# Minibinder designs against an archaeal RelE/ParE family toxin

The target is a type II toxin-antitoxin system RelE/ParE family toxin from Archaea.

Target sequence: MNAEKTKQKLIEIFGDQIKFNKEFDKIFENLKKNMQSEFILWCTRCYENKELGSVPPKKEFRHLYVFFRKIGSGIRVVLIKEQNSHFISLILNNHKAYDDERIKLGYKKSSYYGS

Starting binder, the initial reference: QLKYLQDYSKEEIAEIKSQLLSFLKENQKEKLSKDQKENIVENVNAYLPYVDTDKLLRELQKASAKEIFKIVEEYFKEAESQ

Structure prediction before any mutation:
């Protein structure tokens, strides 16, 4: 429930180099408990190599490995690591900010695959 | 050669293939989410830029994780036999 305690848990999982977006606390605390649990479980699965990411299409970002997730109807997750190194960014945001991040990295908008 | 927005080196392609096939092999008993299937399509398209991604996604949406491993493996086999 508390965003600060959750970020401490995520730092224990991913290491202390991970950075959270400024909207993280508000968005996380507004999630229902089951969606908060789904989010934390998914993060753990990414760390354990049980989720598939991808290498960004743009050349300037090809040192990264990026995981994407949809939580409920409007919340989206972007988790970024440097390949063979540390997790560096965890973005929890709305659908628009998520699509902007995807386009920045060179991906298509998620709506291109249908929902 | 088809022209794509993506321009990967041979080393990047080999790593993408390795990561994708390893994930699929290890997760054959899992239920894959829609997001995971979309990510699989993105990984295949990075390796095989001429692939019809809409068709592939429709195939994956109908398939179990074990079937998805076989489908992707066949795409790579066909591409590599040329």
């Amino acid at each position: 429930m508390n965003a600060e305690k959750t970020k401490q848990k995520l730092i224990e999982i991913f290491g202390d180099q991970i950075k959270f977006n400024k909207e993280f606390d508000k968005i996380f605390e507004n999630l229902k408990k089951n969606m908060q649990s789904e989010f934390i479980l998914w993060c753990t699965r990414c760390y354990e190599n049980k989720e598939l990411g991808s290498v960004p299409p743009k050349k300037e970002f090809r040192h990264l490995y990026v995981f994407f997730r949809k939580i409920g109807s409007g919340i989206r997750v972007v988790l970024i690591k440097e390949q063979n190194s540390h997790f560096i960014s965890l973005i929890l945001n709305n659908h628009k900010a998520y699509d902007d991040e995807r386009i920045k990295l060179g991906y298509k908008k998620s709506s291109y695959y249908g929902s | 050669q088809l022209k794509y927005l993506q321009d990967y080196s041979k080393e990047e392609i080999a790593e993408i293939k390795s990561q994708l096939l390893s994930f699929l092999k290890e997760n054959q008993k899992e239920k894959l989410s829609k997001d995971q299937k979309e990510n699989i399509v993105e990984n295949v398209n990075a390796y095989l830029p001429y692939v019809d991604t809409d068709k592939l996604l429709r195939e994956l949406q109908k398939a179990s994780a074990k079937e998805i491993f076989k489908i992707v493996e066949e795409y790579f086999k066909e591409a590599e036999s040329q």

All structures and effects on binding described here come from computation rather than experiment.

## 1. Phe23Tyr

With Phe23Tyr in place, the binder is predicted to roughly match the reference. Either ring, projecting from binder helix 2, rests against the target loop residues Lys50, Glu51 and Leu52. The added hydroxyl makes no new contact, which suggests that the ring does the work. The reference is unchanged.

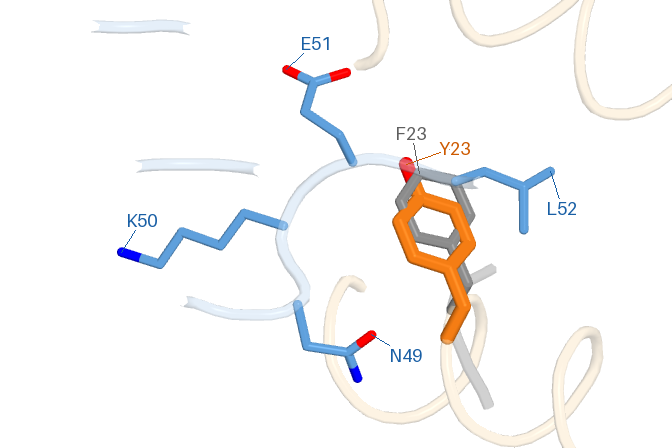
Phe23Tyr beside target Asn49, Lys50, Glu51 and Leu52, with the old side chain in gray, the new one in orange and target residues in blue. These views use one predicted model apiece and draw its polar contacts as dashes; the text goes by what most predictions agree on, which may be fewer bonds.

## 2. Ile13Lys/Asn45Gln

Against the target, the Ile13Lys/Asn45Gln form is predicted to perform better than the reference. Neither position, in binder helices 2 and 3 respectively, touches the target consistently before or after. Elsewhere, binder Tyr8 settles against target Val55, while binder Asp7 loses a backbone hydrogen bond to target Arg62. These contacts do not clearly explain the gain, and neither edit can be credited alone. Both carry forward in the new reference.

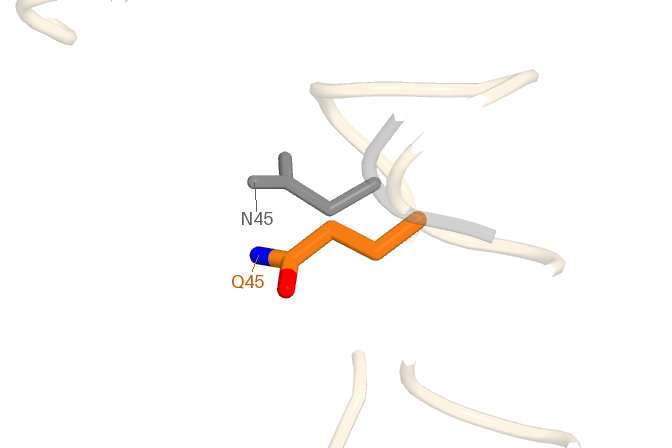
Asn45Gln, with no target residue near enough to be drawn.

## 3. Glu12Leu/Leu20Lys

The Glu12Leu/Leu20Lys variant is expected to be a far worse binder than the reference, and it cannot be placed reliably on the target. In the reference, Glu12 of helix 2 forms a salt bridge with target Arg62, and Leu20 of the same helix lies against target Leu52. Removing a paired charge and adding a charge at a nonpolar contact could each be costly, but the effects cannot be separated. Both edits are dropped.

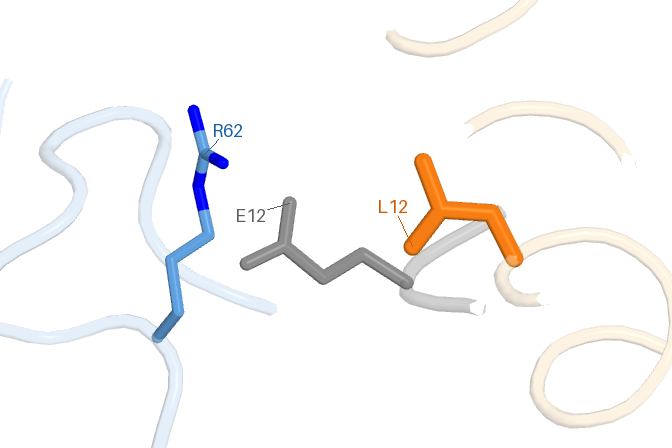
Glu12Leu near target Arg62, with the variant superimposed on the earlier design's pose.

## 4. Glu30Arg

This design carries Glu30Arg and outperforms the reference in predicted binding. Glu30, in a binder loop, only grazes Arg45 on a target helix, and its replacement puts a like charge nearby, so local electrostatics do not explain the gain. The benefit may be indirect: binder Gln19 gains a hydrogen bond to target Tyr65 and binder Glu38 a salt bridge to target Lys70, although binder Ile16 loses contact with target Val55. This design becomes the reference.

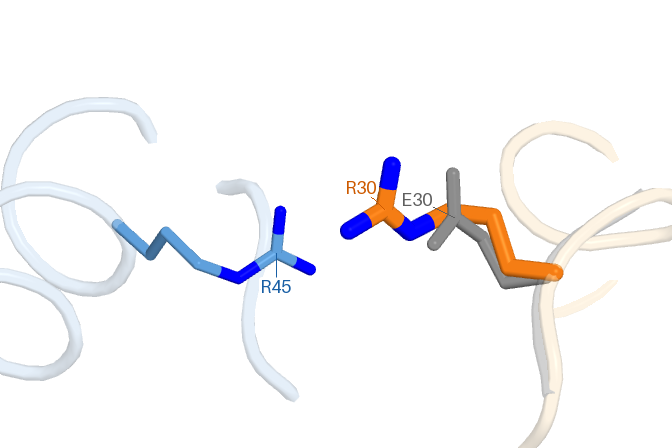
Glu30Arg near target Arg45, with the old binder superimposed on the new pose.

## 5. Leu5Tyr

Compared with the reference, the Leu5Tyr variant is computed to bind better. Leu5, in binder helix 1, scarcely reaches target Pro57, whereas tyrosine packs against it. Aromatic faces pair well with proline rings, and this may steady the neighboring residues: binder Tyr4 now meets target Gly106, and binder Tyr8 hydrogen-bonds to the backbone of target Pro56.

Binder Glu42 trades its contacts with target Arg102 and Tyr113 for packing on Tyr107, and binder Asp7 gives up a salt bridge to target Lys59. The edit is kept in the new reference.

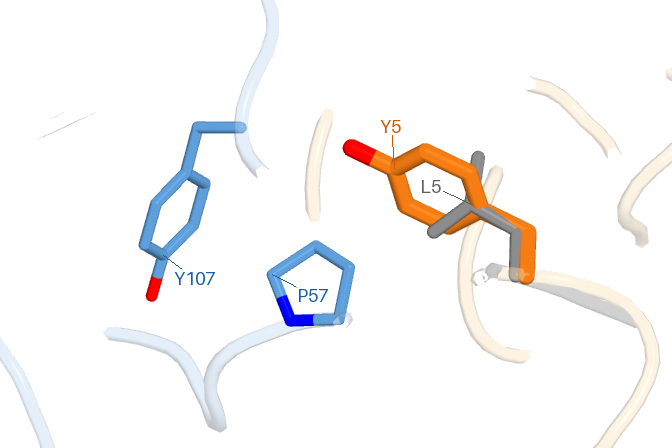
Leu5Tyr with target Pro57 and Tyr107.

## 6. Tyr5Phe/Phe23Pro

With Tyr5Phe/Phe23Pro in place, the binder is predicted to fall far short of the reference, and no reliable bound arrangement emerges. The reference sets Tyr5 against target Pro57 and Phe23 against target Glu51 and Leu52. Proline is the likelier cause, since it removes an aromatic contact and can disrupt helix 2, while phenylalanine preserves the ring at position 5. Neither edit is tested alone, and neither is kept.

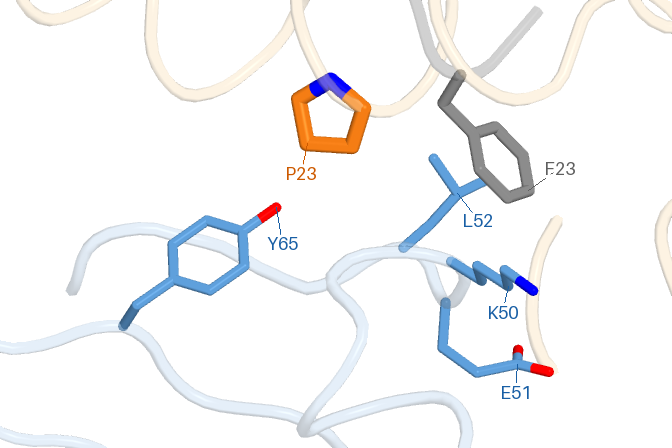
Phe23Pro with target Lys50, Glu51, Leu52 and Tyr65.

## 7. Glu42Leu

Against the target, the Glu42Leu form is predicted to perform far worse than the reference. Glu42, in binder helix 3, lies against target Tyr107, but leucine holds no consistent contact. The binder shifts, its Tyr4 parting from target Lys58, Arg62 and Gly106, and new hydrogen bonds to target Asn49 and Gln83 evidently fail to compensate. Glutamate's reach and charge may suit this site, close to target Arg102, better than a branched hydrocarbon. Glu42 stays.

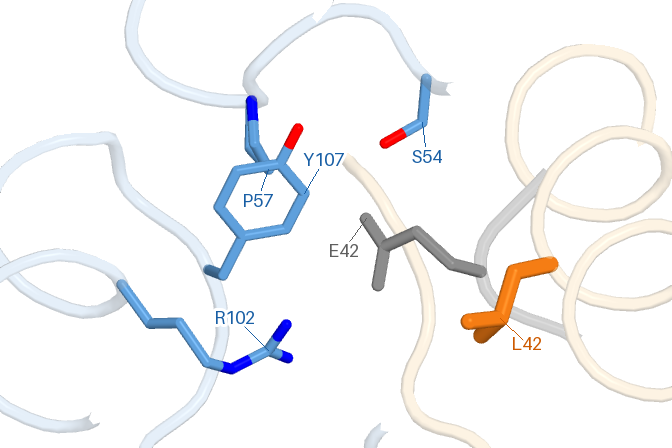
Glu42Leu with target Ser54, Pro57, Arg102 and Tyr107.

## 8. Asp35Val

The Asp35Val variant is expected to be a worse binder than the reference. From binder helix 3, Asp35 contacts the target strand residues Arg69 and Lys70 and hydrogen-bonds to the Lys70 backbone. Valine merely brushes target Phe68 and Lys70. Its side chain cannot hydrogen-bond or complement these basic residues, which probably outweighs a new hydrogen bond from binder Glu38 to target Ser115. The edit is discarded.

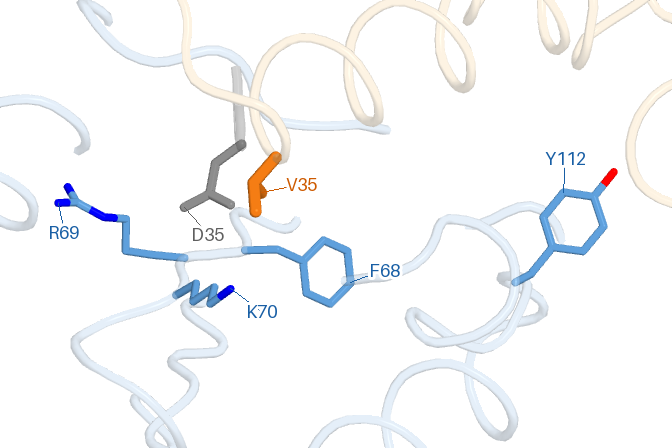
Asp35Val with target Phe68, Arg69, Lys70 and Tyr112.

## 9. Tyr4Met

This design carries Tyr4Met and approximately matches the reference in predicted binding. Like tyrosine, methionine at this helix 1 position packs against target Pro57, Lys58 and Gly106 and keeps the backbone hydrogen bond to target Arg62. A sizable, largely nonpolar side chain therefore seems sufficient, aromatic or not. With no clear gain, the reference retains Tyr4.

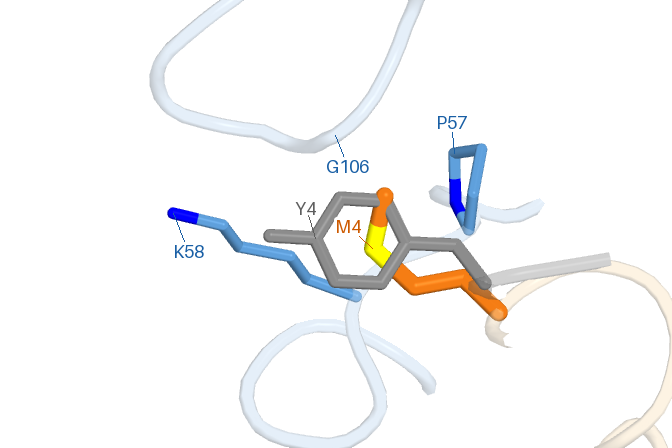
Tyr4Met with target Pro57, Lys58 and Gly106.

## 10. Asn43Phe

Compared with the reference, the Asn43Phe variant is computed to bind far worse. Asn43, in binder helix 3, touches target Leu52 and hydrogen-bonds to the backbone of target Gly53. Phenylalanine keeps only the Leu52 contact, and the binder moves, pulling its Tyr4 away from target Pro57, Lys58 and Arg62. The ring is plausibly too bulky for a site so near the target's main chain. The reference stands.

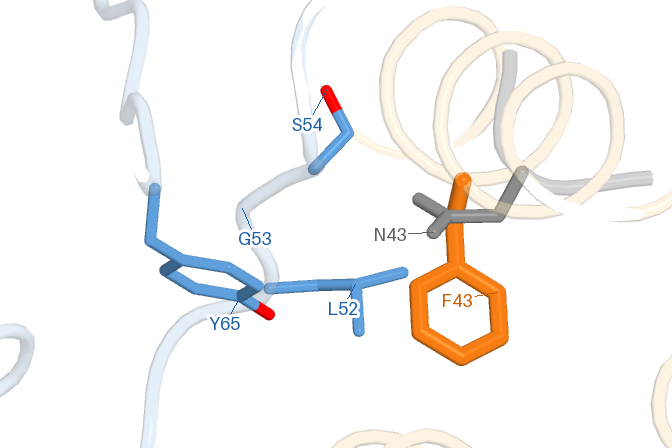
Asn43Phe with target Leu52, Gly53, Ser54 and Tyr65.

## 11. Asn39Asp

With Asn39Asp in place, the binder is predicted to underperform the reference. Asn39, also in helix 3, hydrogen-bonds to the backbone of target Leu52, which aspartate hardly touches. The two side chains are similar in size, but aspartate cannot donate a hydrogen bond, a likely reason for the loss. Binder Asp35 also leaves target Arg69, while binder Asn27 gains a hydrogen bond to target Arg45. Asn39 is retained.

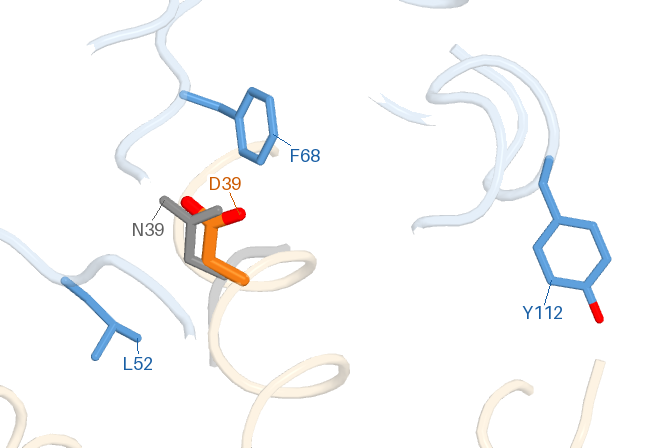
Asn39Asp with target Leu52, Phe68 and Tyr112.

## 12. Asp7Glu

Against the target, the Asp7Glu form is predicted to perform worse than the reference. Asp7, in the loop after binder helix 1, holds target Arg62 through both a salt bridge and a backbone hydrogen bond. Glutamate makes only a glancing contact, and binder Tyr4 loses its own bond to that arginine and its packing on target Lys58. Because the charge is conserved, the extra methylene probably spoils the geometry. The edit is not kept.

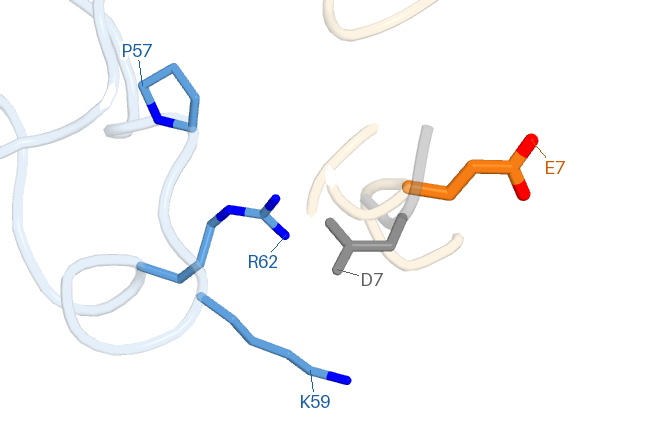
Asp7Glu with target Pro57, Lys59 and Arg62.

## 13. Asp7Trp

The Asp7Trp variant is expected to be a far worse binder than the reference. Tryptophan preserves the backbone hydrogen bond to target Arg62 but cannot form the salt bridge, and binder Tyr4 loses its contacts with target Arg62 and Gly106. Together with the glutamate result, this suggests that the position needs a side chain that is both short and acidic. Asp7 remains.

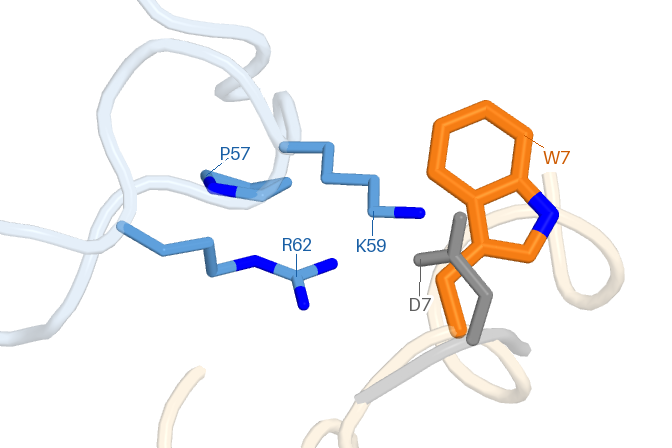
Asp7Trp with target Pro57, Lys59 and Arg62.

## 14. Tyr8Asp

This design carries Tyr8Asp and falls far below the reference in predicted binding. Tyr8, in the same binder loop, packs against target Val55 and Arg62 and hydrogen-bonds to the backbone of target Val55 and Pro56. Aspartate keeps only the arginine contact, adding a salt bridge, while binder Asp7 loses both of its bonds to that residue. The new charge thus seems to displace an existing pairing while sacrificing the tyrosine's hold on the target loop. The edit is dropped.

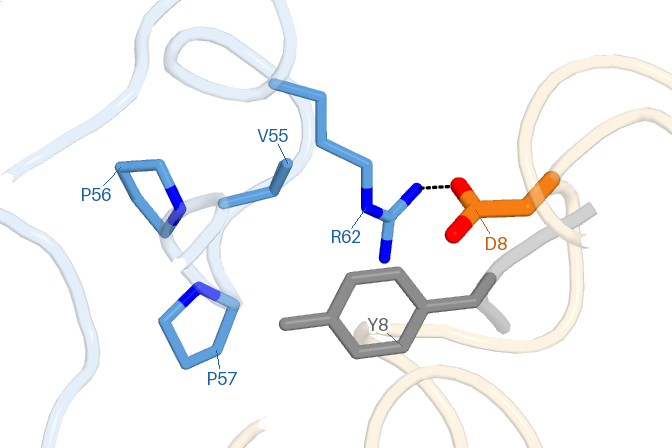
Tyr8Asp with target Val55, Pro56, Pro57 and Arg62.

## 15. Asn43Val

Compared with the reference, the Asn43Val variant is computed to bind about equally well. Valine keeps the contact with target Leu52 but gives up the hydrogen bond to target Gly53. Binder Asn39 and Glu42 gain polar contacts with target Phe68 and Arg102, respectively, as binder Tyr4, Asp7 and Tyr8 each lose a contact. Valine and phenylalanine both lack the Gly53 bond, so their different outcomes point to size as the main constraint. The reference keeps Asn43.

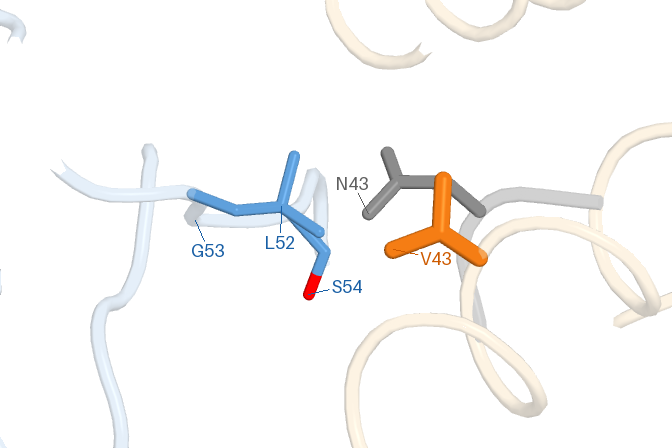
Asn43Val with target Leu52, Gly53 and Ser54.

## 16. Glu38Thr/Ile40Met

With Glu38Thr/Ile40Met in place, the binder is predicted to trail the reference by a wide margin. In binder helix 3, Glu38 and Ile40 only skim target Tyr113 and Leu52, respectively. Their replacements pack against those residues, and the binder gains hydrogen bonds to target Tyr112 and Tyr113. The added contacts do not explain the decline, which cannot be assigned to either edit. Neither carries forward.

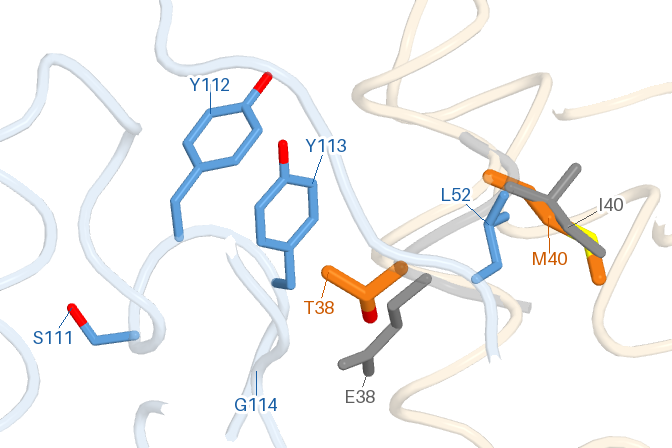
Glu38Thr/Ile40Met with target Leu52, Ser111, Tyr112, Tyr113 and Gly114.

## 17. Gln36Phe

Against the target, the Gln36Phe form is predicted to perform far worse than the reference. Gln36, in binder helix 3, hydrogen-bonds to target Glu51, whereas phenylalanine lies against target Leu52. Binder Arg30 picks up a salt bridge with Glu51, but binder Tyr8, Gln19 and Asn43 lose their packing on target Val55, Tyr65 and Leu52, respectively. Replacing the amide with a bulky ring appears to disturb the fit well beyond this site. Gln36 stays.

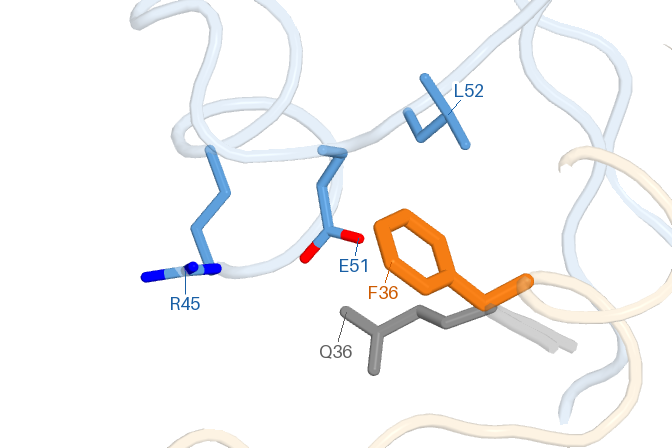
Gln36Phe with target Arg45, Glu51 and Leu52.

## 18. Glu38Leu

The Glu38Leu variant is expected to be a worse binder than the reference. Leucine packs against target Tyr113, which glutamate scarcely reaches, and binder Glu42 gains a salt bridge with target Arg102, so the contacts offer no direct explanation. Both designs that replace Glu38 fare worse despite closer packing, perhaps because its negative charge suits this basic target. The edit is not adopted.

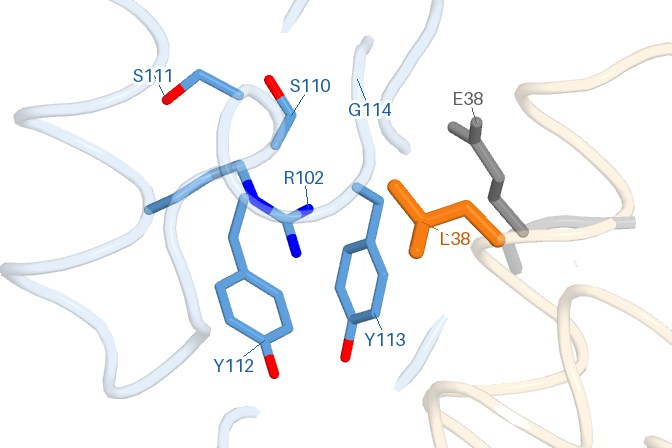
Glu38Leu with target Arg102 and the segment from Ser110 to Gly114.

## The final design and what the target favors

The best design overall is design 5, which combines Ile13Lys/Asn45Gln, Glu30Arg and Leu5Tyr. It is predicted to bind far better than the starting binder, with a confidently modelled interface.

Final sequence: QLKYYQDYSKEEKAEIKSQLLSFLKENQKRKLSKDQKENIVENVQAYLPYVDTDKLLRELQKASAKEIFKIVEEYFKEAESQ

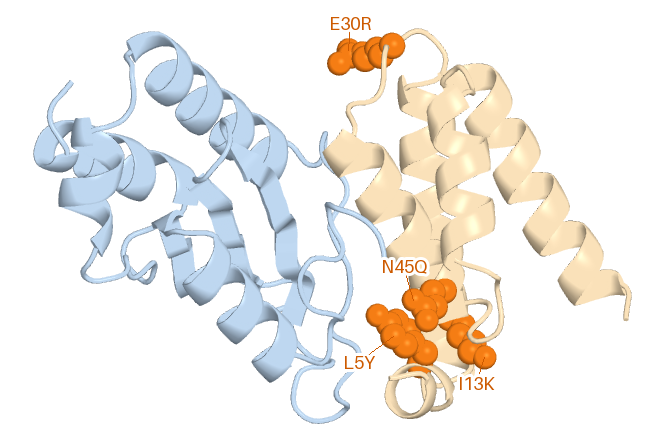
The whole final complex, with the target in pale blue, the binder in pale orange and the side chains that differ from the start as orange spheres.

The predictions favor a binder that follows the target loop from Glu51 to Arg62. Around target Val55 to Pro57, they favor substantial packing side chains: tyrosine or methionine at binder position 4, and tyrosine at 5 and 8. Target Arg62 pairs with binder Asp7 and Glu12, and at position 7 the short aspartate is preferred. Along helix 2, binder Ile16 and Gln19 meet target Val55 and Tyr65, and either phenylalanine or tyrosine at 23 covers target Glu51 and Leu52.

On helix 3, the predictions mostly favor polar residues: binder Asp35 at the target's Arg69 and Lys70, Gln36 and Asn39 as hydrogen-bond partners for target Glu51 and the Leu52 backbone, and Glu42 beside target Tyr107. Position 43 suits a compact residue, asparagine or valine.

They disfavor bulky rings at binder positions 7, 36 and 43, acids in place of Tyr8 or Asn39, and nonpolar replacements for Asp35, Glu38 or Glu42, even when the replacement adds packing.